# A helical minibinder for an FeS cluster biogenesis protein

A serine in a surface loop lies at the middle of this site on the target, an FeS cluster biogenesis domain-containing protein. An 83-residue minibinder lays two helices against that loop and the target helix beside it.

Target sequence: MKYLIDAIMDIAKENPDGFTIELSTLLKVEKGFSIAYKETQNCFGVDGLEIVIEHAKRHGNVVGGWLNEDNNLFYFDSVKILEDEREAIRLGIENEQIAIFDLTNLRLIKL

Starting binder: SEEARRIGRPVRALFAEMKSLGLEEYIDDLHEYVVKALRDKSITAEELERQHRAFREAVGSIAPEDLLEAAEEVFRGLIRYVQ

Modelled complex:
């Protein structure tokens, strides 16, 4: 766990505007739609990342992160990657998300 | 990179099969080797060869042949990538 946390914190430092990585390789996810799970909302910092990693291992095996410039905290998300936009929108609404992210086209889809 | 992404698919498949077979306790060590190889090549081909042999010794009597073949593909790809 410490090795994985250290590696992801380094990725966070390199990518303040945001990142989406799959946990097995820490390679960027560049296609599909990213939908955050409700259970890991408001997770930030190292403690939040631990929670997100454990959730992601049991669910989508993908972690997202972004720097909240309003409070300078780095937030992390456990996310599901879907290929179908309609399914992604439905899942985002089910998870009470304000938006989902289209990784292929780099656009936010407000719900 | 594109080469790293080609290795990524077999890695994900291997870990999924290991989870389904109850071999999750062996994933953490392999996970570290995969990340070291793909992120910054901070593990040598010689160490990867040693770890592949150790993996086969640890699971060879309990793992199905297709798991061992999948692991060999992963280790071979990682070894090639770090050289």

Structures and outcomes alike are computed, not measured, with each outcome reflecting how a structure prediction model rates the interface. Each round alters the reference, the best design so far, and is compared with it. Residues belong to the binder unless marked as the target's.

## The loop-facing side and its rim

Problem: What does Arg5Glu/Glu32Gly do to the starting design in round 1?

Solution: It is about level by the score, and the reference stays. In helix 1, Arg5 forms a salt bridge with target Glu30 and a hydrogen bond to the backbone of target Lys28, whereas Glu5 brings like charges together. In helix 2, Gly32 gives up most of the contact with target Tyr3. A new salt bridge from Arg12 to target Glu22 may offset these losses.

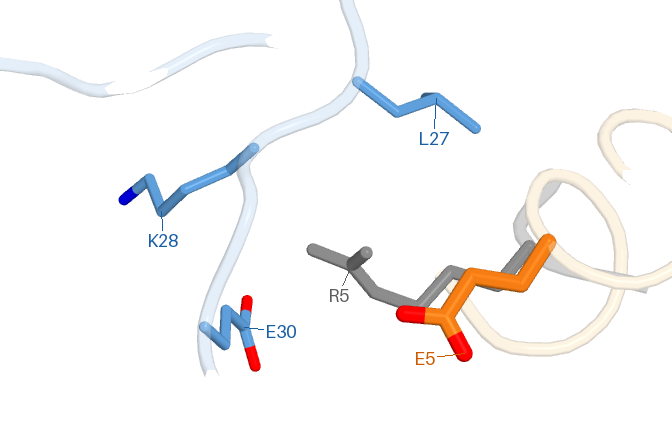
Arg5Glu near target Leu27, Lys28 and Glu30, with the old side chain gray, the new one orange and target residues blue. Each close-up shows one of several predicted models, with close polar atoms joined by dashes; some don't hold up in repeat predictions, and the text doesn't count them.

Problem: How does Phe15Tyr/Lys19Ala, in helix 1, fare in round 2?

Solution: It is predicted to destabilize the complex greatly. In the reference, Phe15 rests on the loop serine, target Ser24, and Lys19 hydrogen-bonds to the backbone of target Lys57. The variant cannot be placed reliably, and either the added hydroxyl or the missing amine could be responsible.

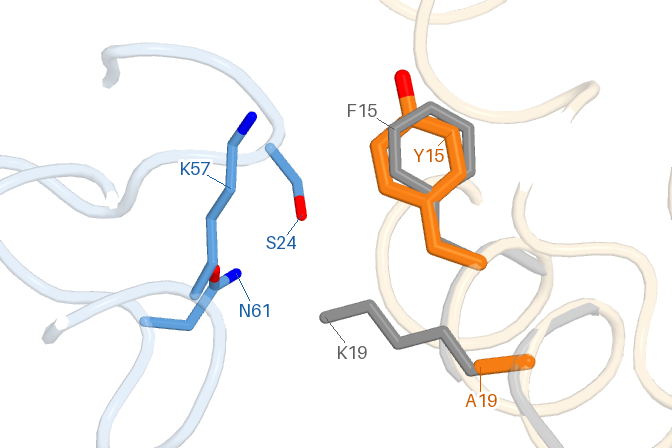
Phe15Tyr/Lys19Ala laid onto the reference pose, with target Ser24, Lys57 and Asn61.

Problem: What comes of Leu38Tyr, in helix 2, in round 3?

Solution: The predicted loss is large. Leu38 lies against target Thr25, and with tyrosine no dependable binding arrangement emerges. This substitution stands alone, so the loss belongs to it, perhaps because a long, rigid ring cannot fit so near the loop.

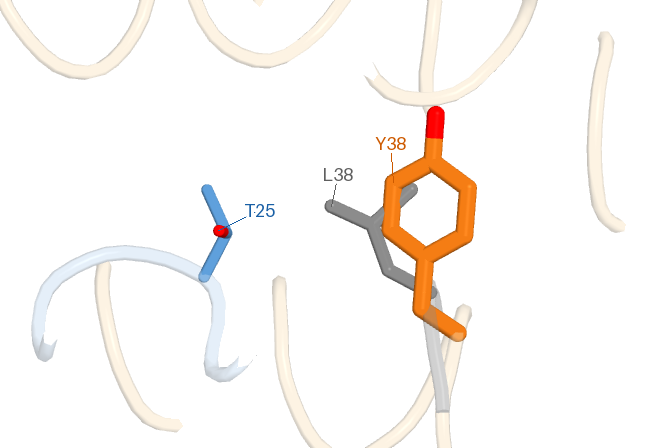
Leu38Tyr overlaid on the reference pose beside target Thr25.

Problem: Round 4 brings Phe15Lys/Glu32Ala. What follows?

Solution: The variant is predicted to bind far more weakly, and its placement is uncertain. A flexible, charged chain replaces the ring covering target Ser24, while alanine shortens the side chain meeting target Tyr3. Since round 1 tolerates glycine at position 32, Lys15 is the likelier cause.

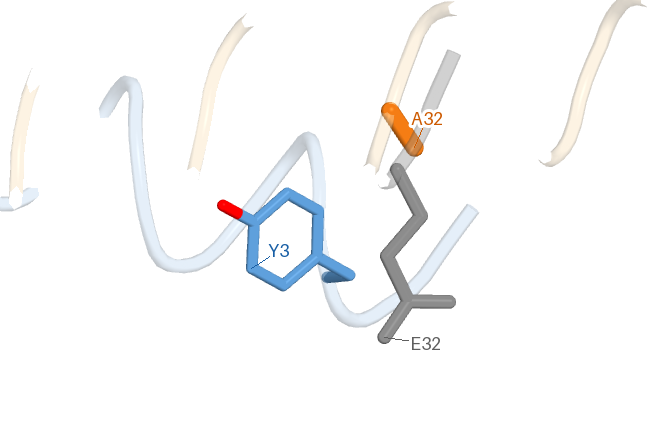
Glu32Ala laid onto the reference pose beside target Tyr3.

## Helix 2 along the target loop

Problem: What is the effect of His31Gln/Glu32Asp in round 5?

Solution: Predicted binding is essentially unchanged, so the pair is not kept. His31 contacts target Leu4 and Ser24 and hydrogen-bonds to the backbones of target Leu23 and Ser24. Glutamine, polar and similar in reach, keeps all of this except the bond to Ser24. The shorter Asp32 only grazes target Tyr3.

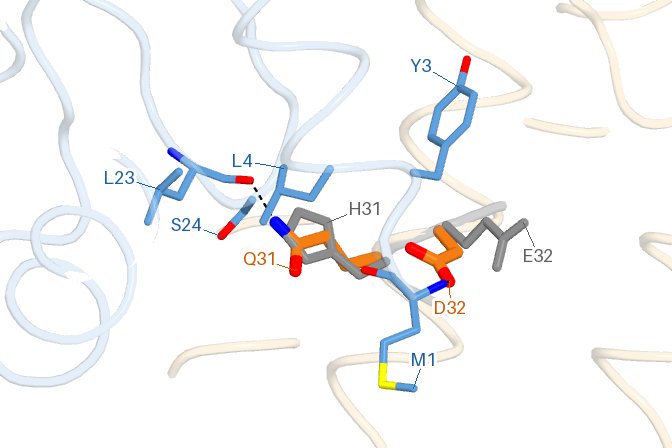
His31Gln/Glu32Asp among target Tyr3, Leu4, Leu23 and Ser24.

Problem: How does His31Gln/Leu38Val compare in round 6?

Solution: It is inferior by the score. Gln31 retains only the bond to the backbone of target Leu23, and Val38 meets target Leu27 instead of Thr25. Arg39 gains contact with target Leu26, but Val11 leaves target Thr25 and Arg5 loses its hydrogen bond and salt bridge. With glutamine tolerated in round 5, the shorter valine plausibly shifts how the binder sits.

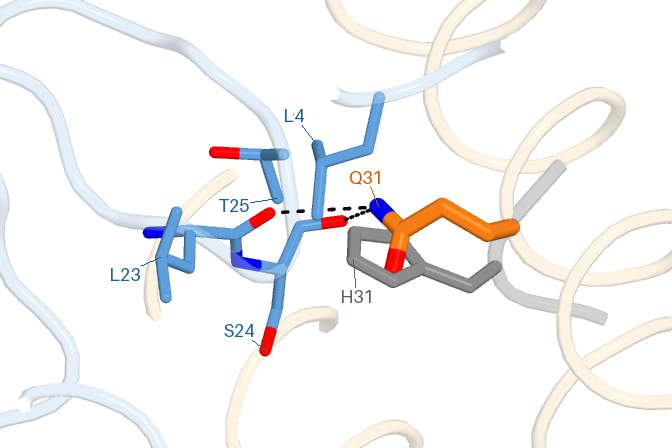
His31Gln with target Leu4, Leu23, Ser24 and Thr25.

## Both helices and the flanks of the site

Problem: What happens with Phe15Asn/Arg39Ala in round 7?

Solution: The pair is expected to hurt badly, leaving no trustworthy model of the complex. Asparagine offers target Ser24 much less surface than phenylalanine does. Alanine removes the helix 2 arginine that leans on target Ile11 and pairs with target Glu14. The two effects cannot be separated.

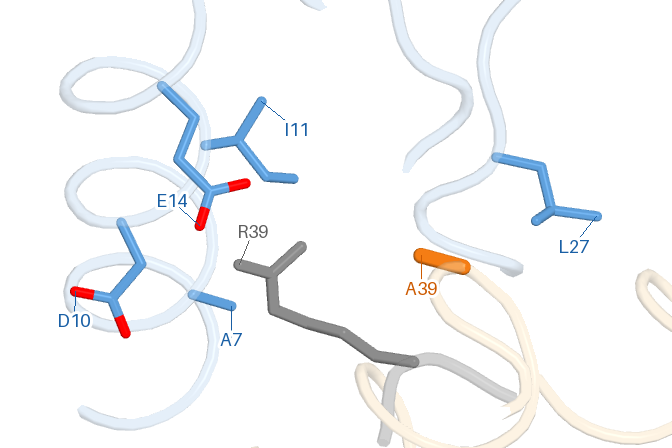
Arg39Ala facing target Ala7, Asp10, Ile11 and Glu14.

Problem: Where does Arg5Lys/Gly8His, in helix 1, lead in round 8?

Solution: It gives a predicted loss, with the binder's position unresolved. Lysine preserves the charge that Arg5 presents to target Glu30, though not its hydrogen-bonding geometry. Gly8 just brushes target Thr25, so there may be little room for a histidine ring.

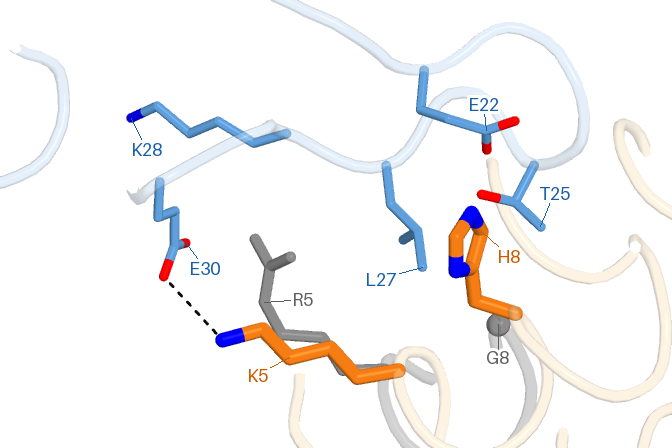
Arg5Lys/Gly8His near target Thr25, Leu27, Lys28 and Glu30.

Problem: What does Ala4Ile/Lys19Leu do in round 9?

Solution: It is far inferior by the score and has no settled pose. At one end of helix 1, a branched side chain replaces the small alanine against target Leu27 and might crowd it. At the other, leucine cannot reproduce the hydrogen bond to the backbone of target Lys57. Either substitution could contribute.

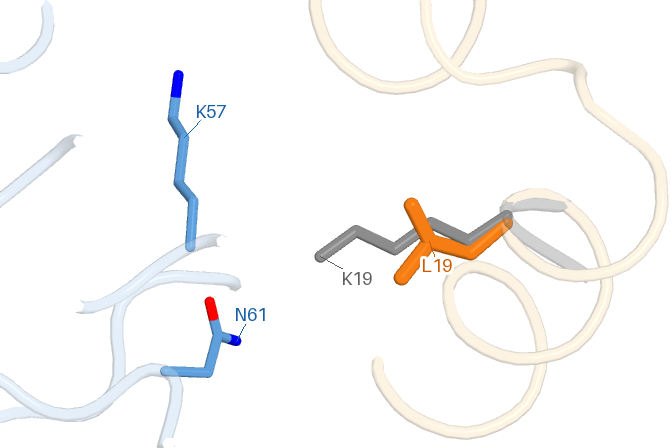
Lys19Leu overlaid on the reference pose, with target Lys57 and Asn61.

Problem: Round 10 tries Val35Met/Arg39Val in helix 2. With what result?

Solution: It is predicted to destabilize the complex severely. Val35 nestles against target Tyr3 and Leu26, where methionine may be too long, and Val39 cannot form the salt bridge to target Glu14. The variant's own contacts are too uncertain to test either idea.

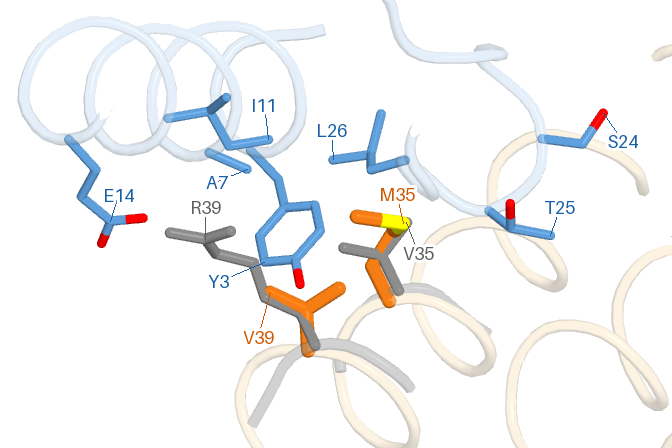
Val35Met/Arg39Val laid onto the reference pose, with target Tyr3, Ile11, Glu14 and Leu26.

Problem: How does Arg5Leu perform alone in round 11?

Solution: It is expected to make little difference, and the reference stands. Leucine trades the polar links to target Lys28 and Glu30 for a hydrophobic contact with target Leu27. As in round 1, those links appear dispensable.

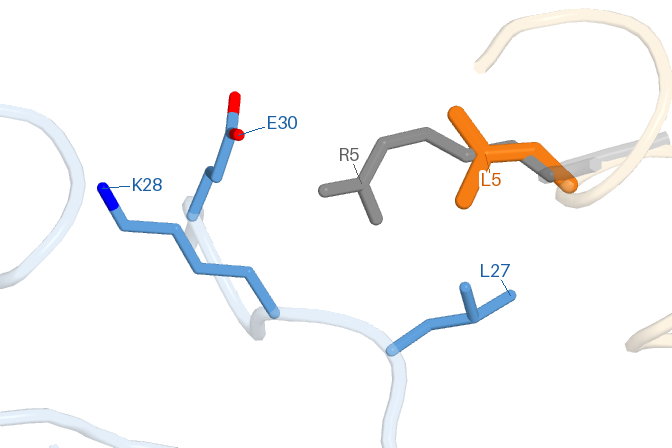
Arg5Leu beside target Leu27, Lys28 and Glu30.

Problem: What follows from Arg12Gln/Phe15Met in round 12?

Solution: The variant is predicted to bind more weakly, with no clear placement. These helix 1 positions meet target Glu22 and Ser24, respectively. Glutamine removes a positive charge near an acid, while methionine keeps hydrophobic character but loses the flat ring, and both changes may matter.

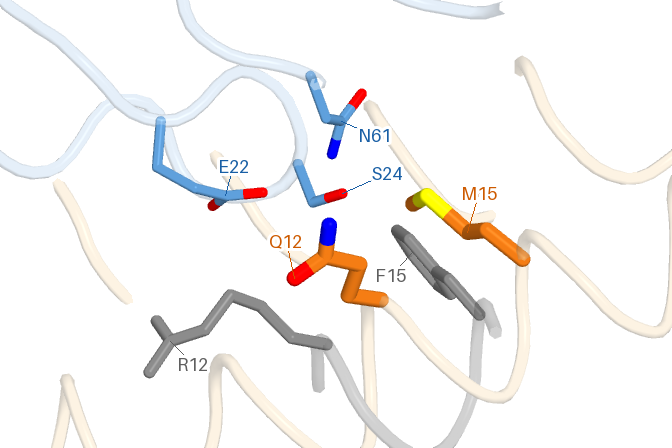
Arg12Gln/Phe15Met with target Glu22, Ser24 and Asn61.

Problem: How does Arg5Lys/Phe15Asn fare in round 13?

Solution: It brings a large predicted loss and an unreliable pose. Lysine is a mild change opposite target Glu30, at a position that tolerates leucine. Suspicion therefore falls on removing the ring from target Ser24, although Lys5 is never tested alone.

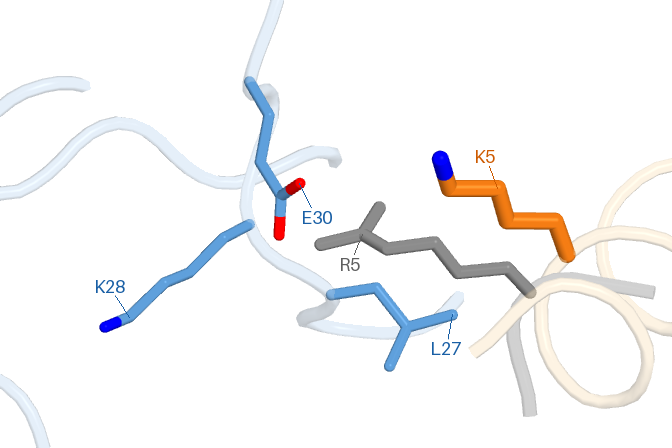
Arg5Lys near target Leu27, Lys28 and Glu30.

## Where the target's helix meets its loop

Problem: What does Val35Trp do in round 14?

Solution: It is expected to hurt greatly, and the binder no longer docks convincingly. Valine fits compactly against target Tyr3 and Leu26. Tryptophan probably overfills that space, a reading consistent with the methionine variant in round 10.

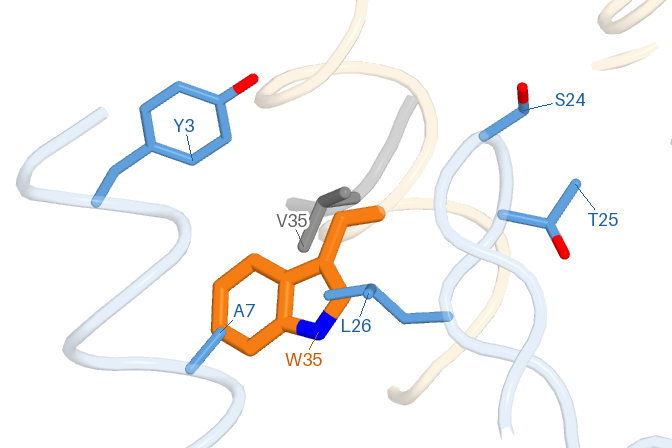
Val35Trp among target Tyr3, Ala7 and Leu26.

Problem: What comes of His31Tyr in round 15?

Solution: Binding is predicted to be much weaker, with the geometry left in doubt. Histidine sits against target Leu4 while bonding to the backbones of target Leu23 and Ser24. Glutamine can partly imitate this, but tyrosine is bulkier and likely holds its polar group too far out.

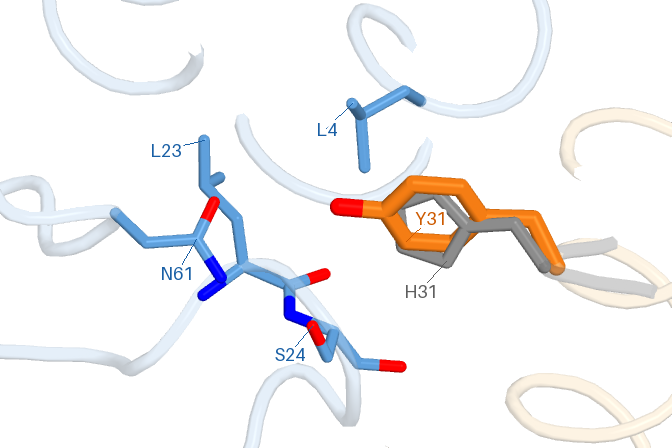
His31Tyr beside target Leu4, Leu23 and Ser24.

Problem: How does Val34His/Arg39Ile compare in round 16?

Solution: It is much inferior by the score, and its contacts cannot be read reliably. Val34, in helix 2, skims target Ser24 and Thr25, so histidine could crowd the loop. Isoleucine might suit target Ile11, but it offers no polar group to target Glu14 or other nearby acids.

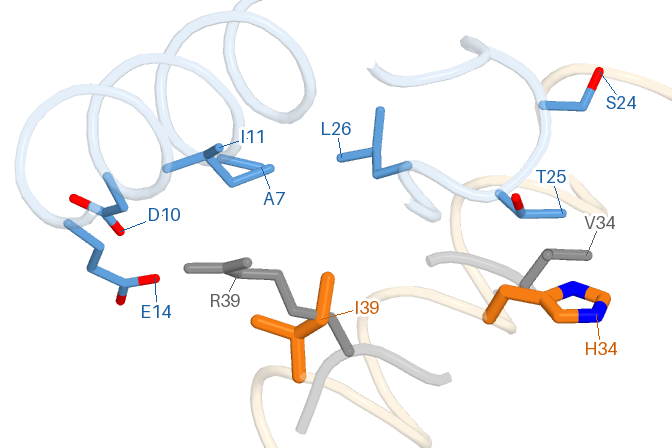
Val34His/Arg39Ile overlaid on the reference pose, with target Ile11, Glu14, Ser24 and Thr25.

## The start of helix 1 and the end of helix 2

Problem: What happens with Ala4Pro/Arg39His in round 17?

Solution: The pair is predicted to stabilize the complex, and this variant becomes the reference. Pro4 keeps the contact with target Leu27, near the start of a helix, where proline is often tolerated. His39 gives up the salt bridge to target Glu14 but still touches target Ile11, adding contact with target Ala7 and a hydrogen bond to target Asp10. Elsewhere, Lys19 loses its bond to target Lys57. Histidine's fit against the target helix may explain the gain, but neither substitution is isolated.

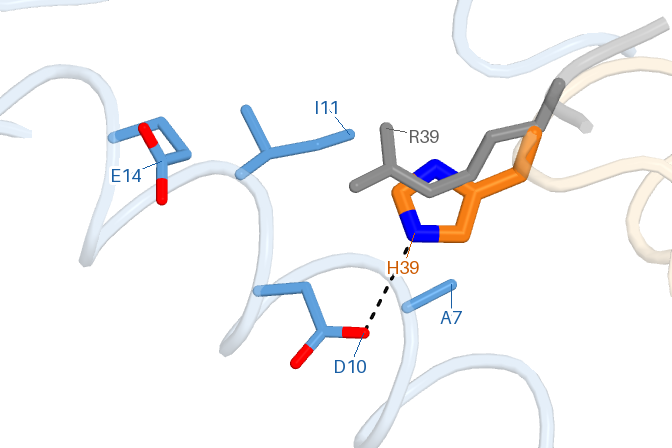
Arg39His facing target Ala7, Asp10, Ile11 and Glu14.

Problem: What does Arg5Glu/Ile7Leu do to this reference in round 18?

Solution: It is predicted to bind more tightly, and both substitutions are carried forward. Glu5 abandons the links to target Lys28 and Glu30 and only grazes target Leu27. Leu7 lightly touches target Thr25, where isoleucine has no steady target contact, and Val11 gains contact with target Ser24. Helix 1 may settle better against the loop, though these contacts explain the gain only weakly.

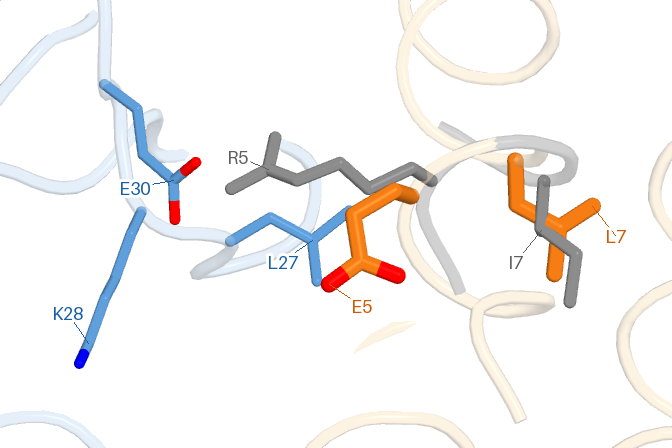
Arg5Glu/Ile7Leu with target Leu27, Lys28 and Glu30.

Problem: What is the effect of Ile43Val, in a binder loop, in round 19?

Solution: It is superior by the score and becomes the reference. Neither side chain makes lasting contact with the target. A backbone hydrogen bond between Glu32 and target Tyr3 disappears, as does the contact of Val34 with target Thr25. The contacts do not explain this result.

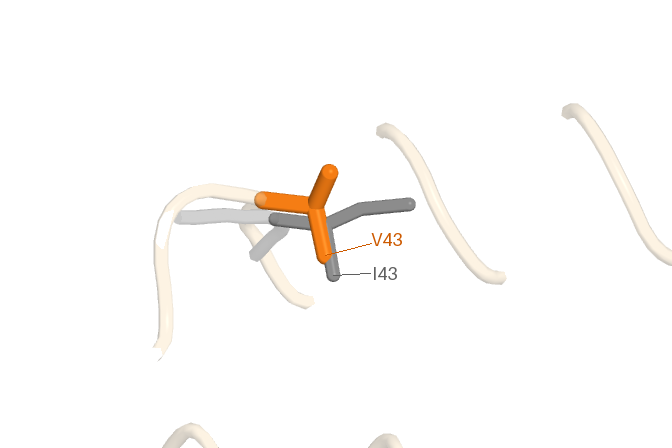
Ile43Val, with no target residue close enough to be drawn.

## The whole interface

The best design overall carries Ala4Pro/Arg5Glu/Ile7Leu/Arg39His/Ile43Val. It is far superior to the start by the score, and its interface is modelled with confidence.

Final binder: SEEPERLGRPVRALFAEMKSLGLEEYIDDLHEYVVKALHDKSVTAEELERQHRAFREAVGSIAPEDLLEAAEEVFRGLIRYVQ

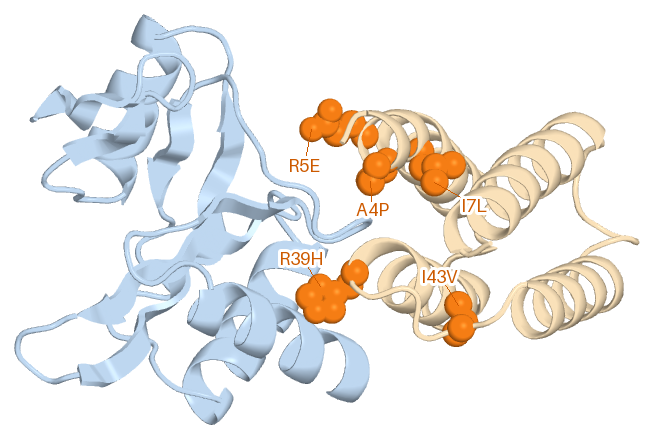
The final complex, with the target pale blue, the binder pale orange and side chains that differ from the start as orange spheres.

The predictions favor a binder that covers target Ser24, Thr25 and Leu26 with closely sized hydrophobic side chains: Val11 and Phe15 from helix 1, and Val35 and Leu38 from helix 2. Position 31 needs a polar group that reaches the loop's backbone, with histidine retained and glutamine tolerated in one pairing. At position 39, the best design uses histidine against target Ala7, Asp10 and Ile11.

Around the rim, Arg12 meets target Glu22, Asp28 forms a salt bridge with target Lys57, and Glu32 rests on target Tyr3. Positions 5 and 32 accept varied side chains, and a salt bridge to target Glu30 appears unnecessary.

The predictions argue most directly against tyrosine at positions 31 and 38 and tryptophan at 35. They also disfavor every variant that replaces Phe15, puts histidine at 8 or 34, or makes position 39 purely aliphatic, although that evidence comes from paired substitutions.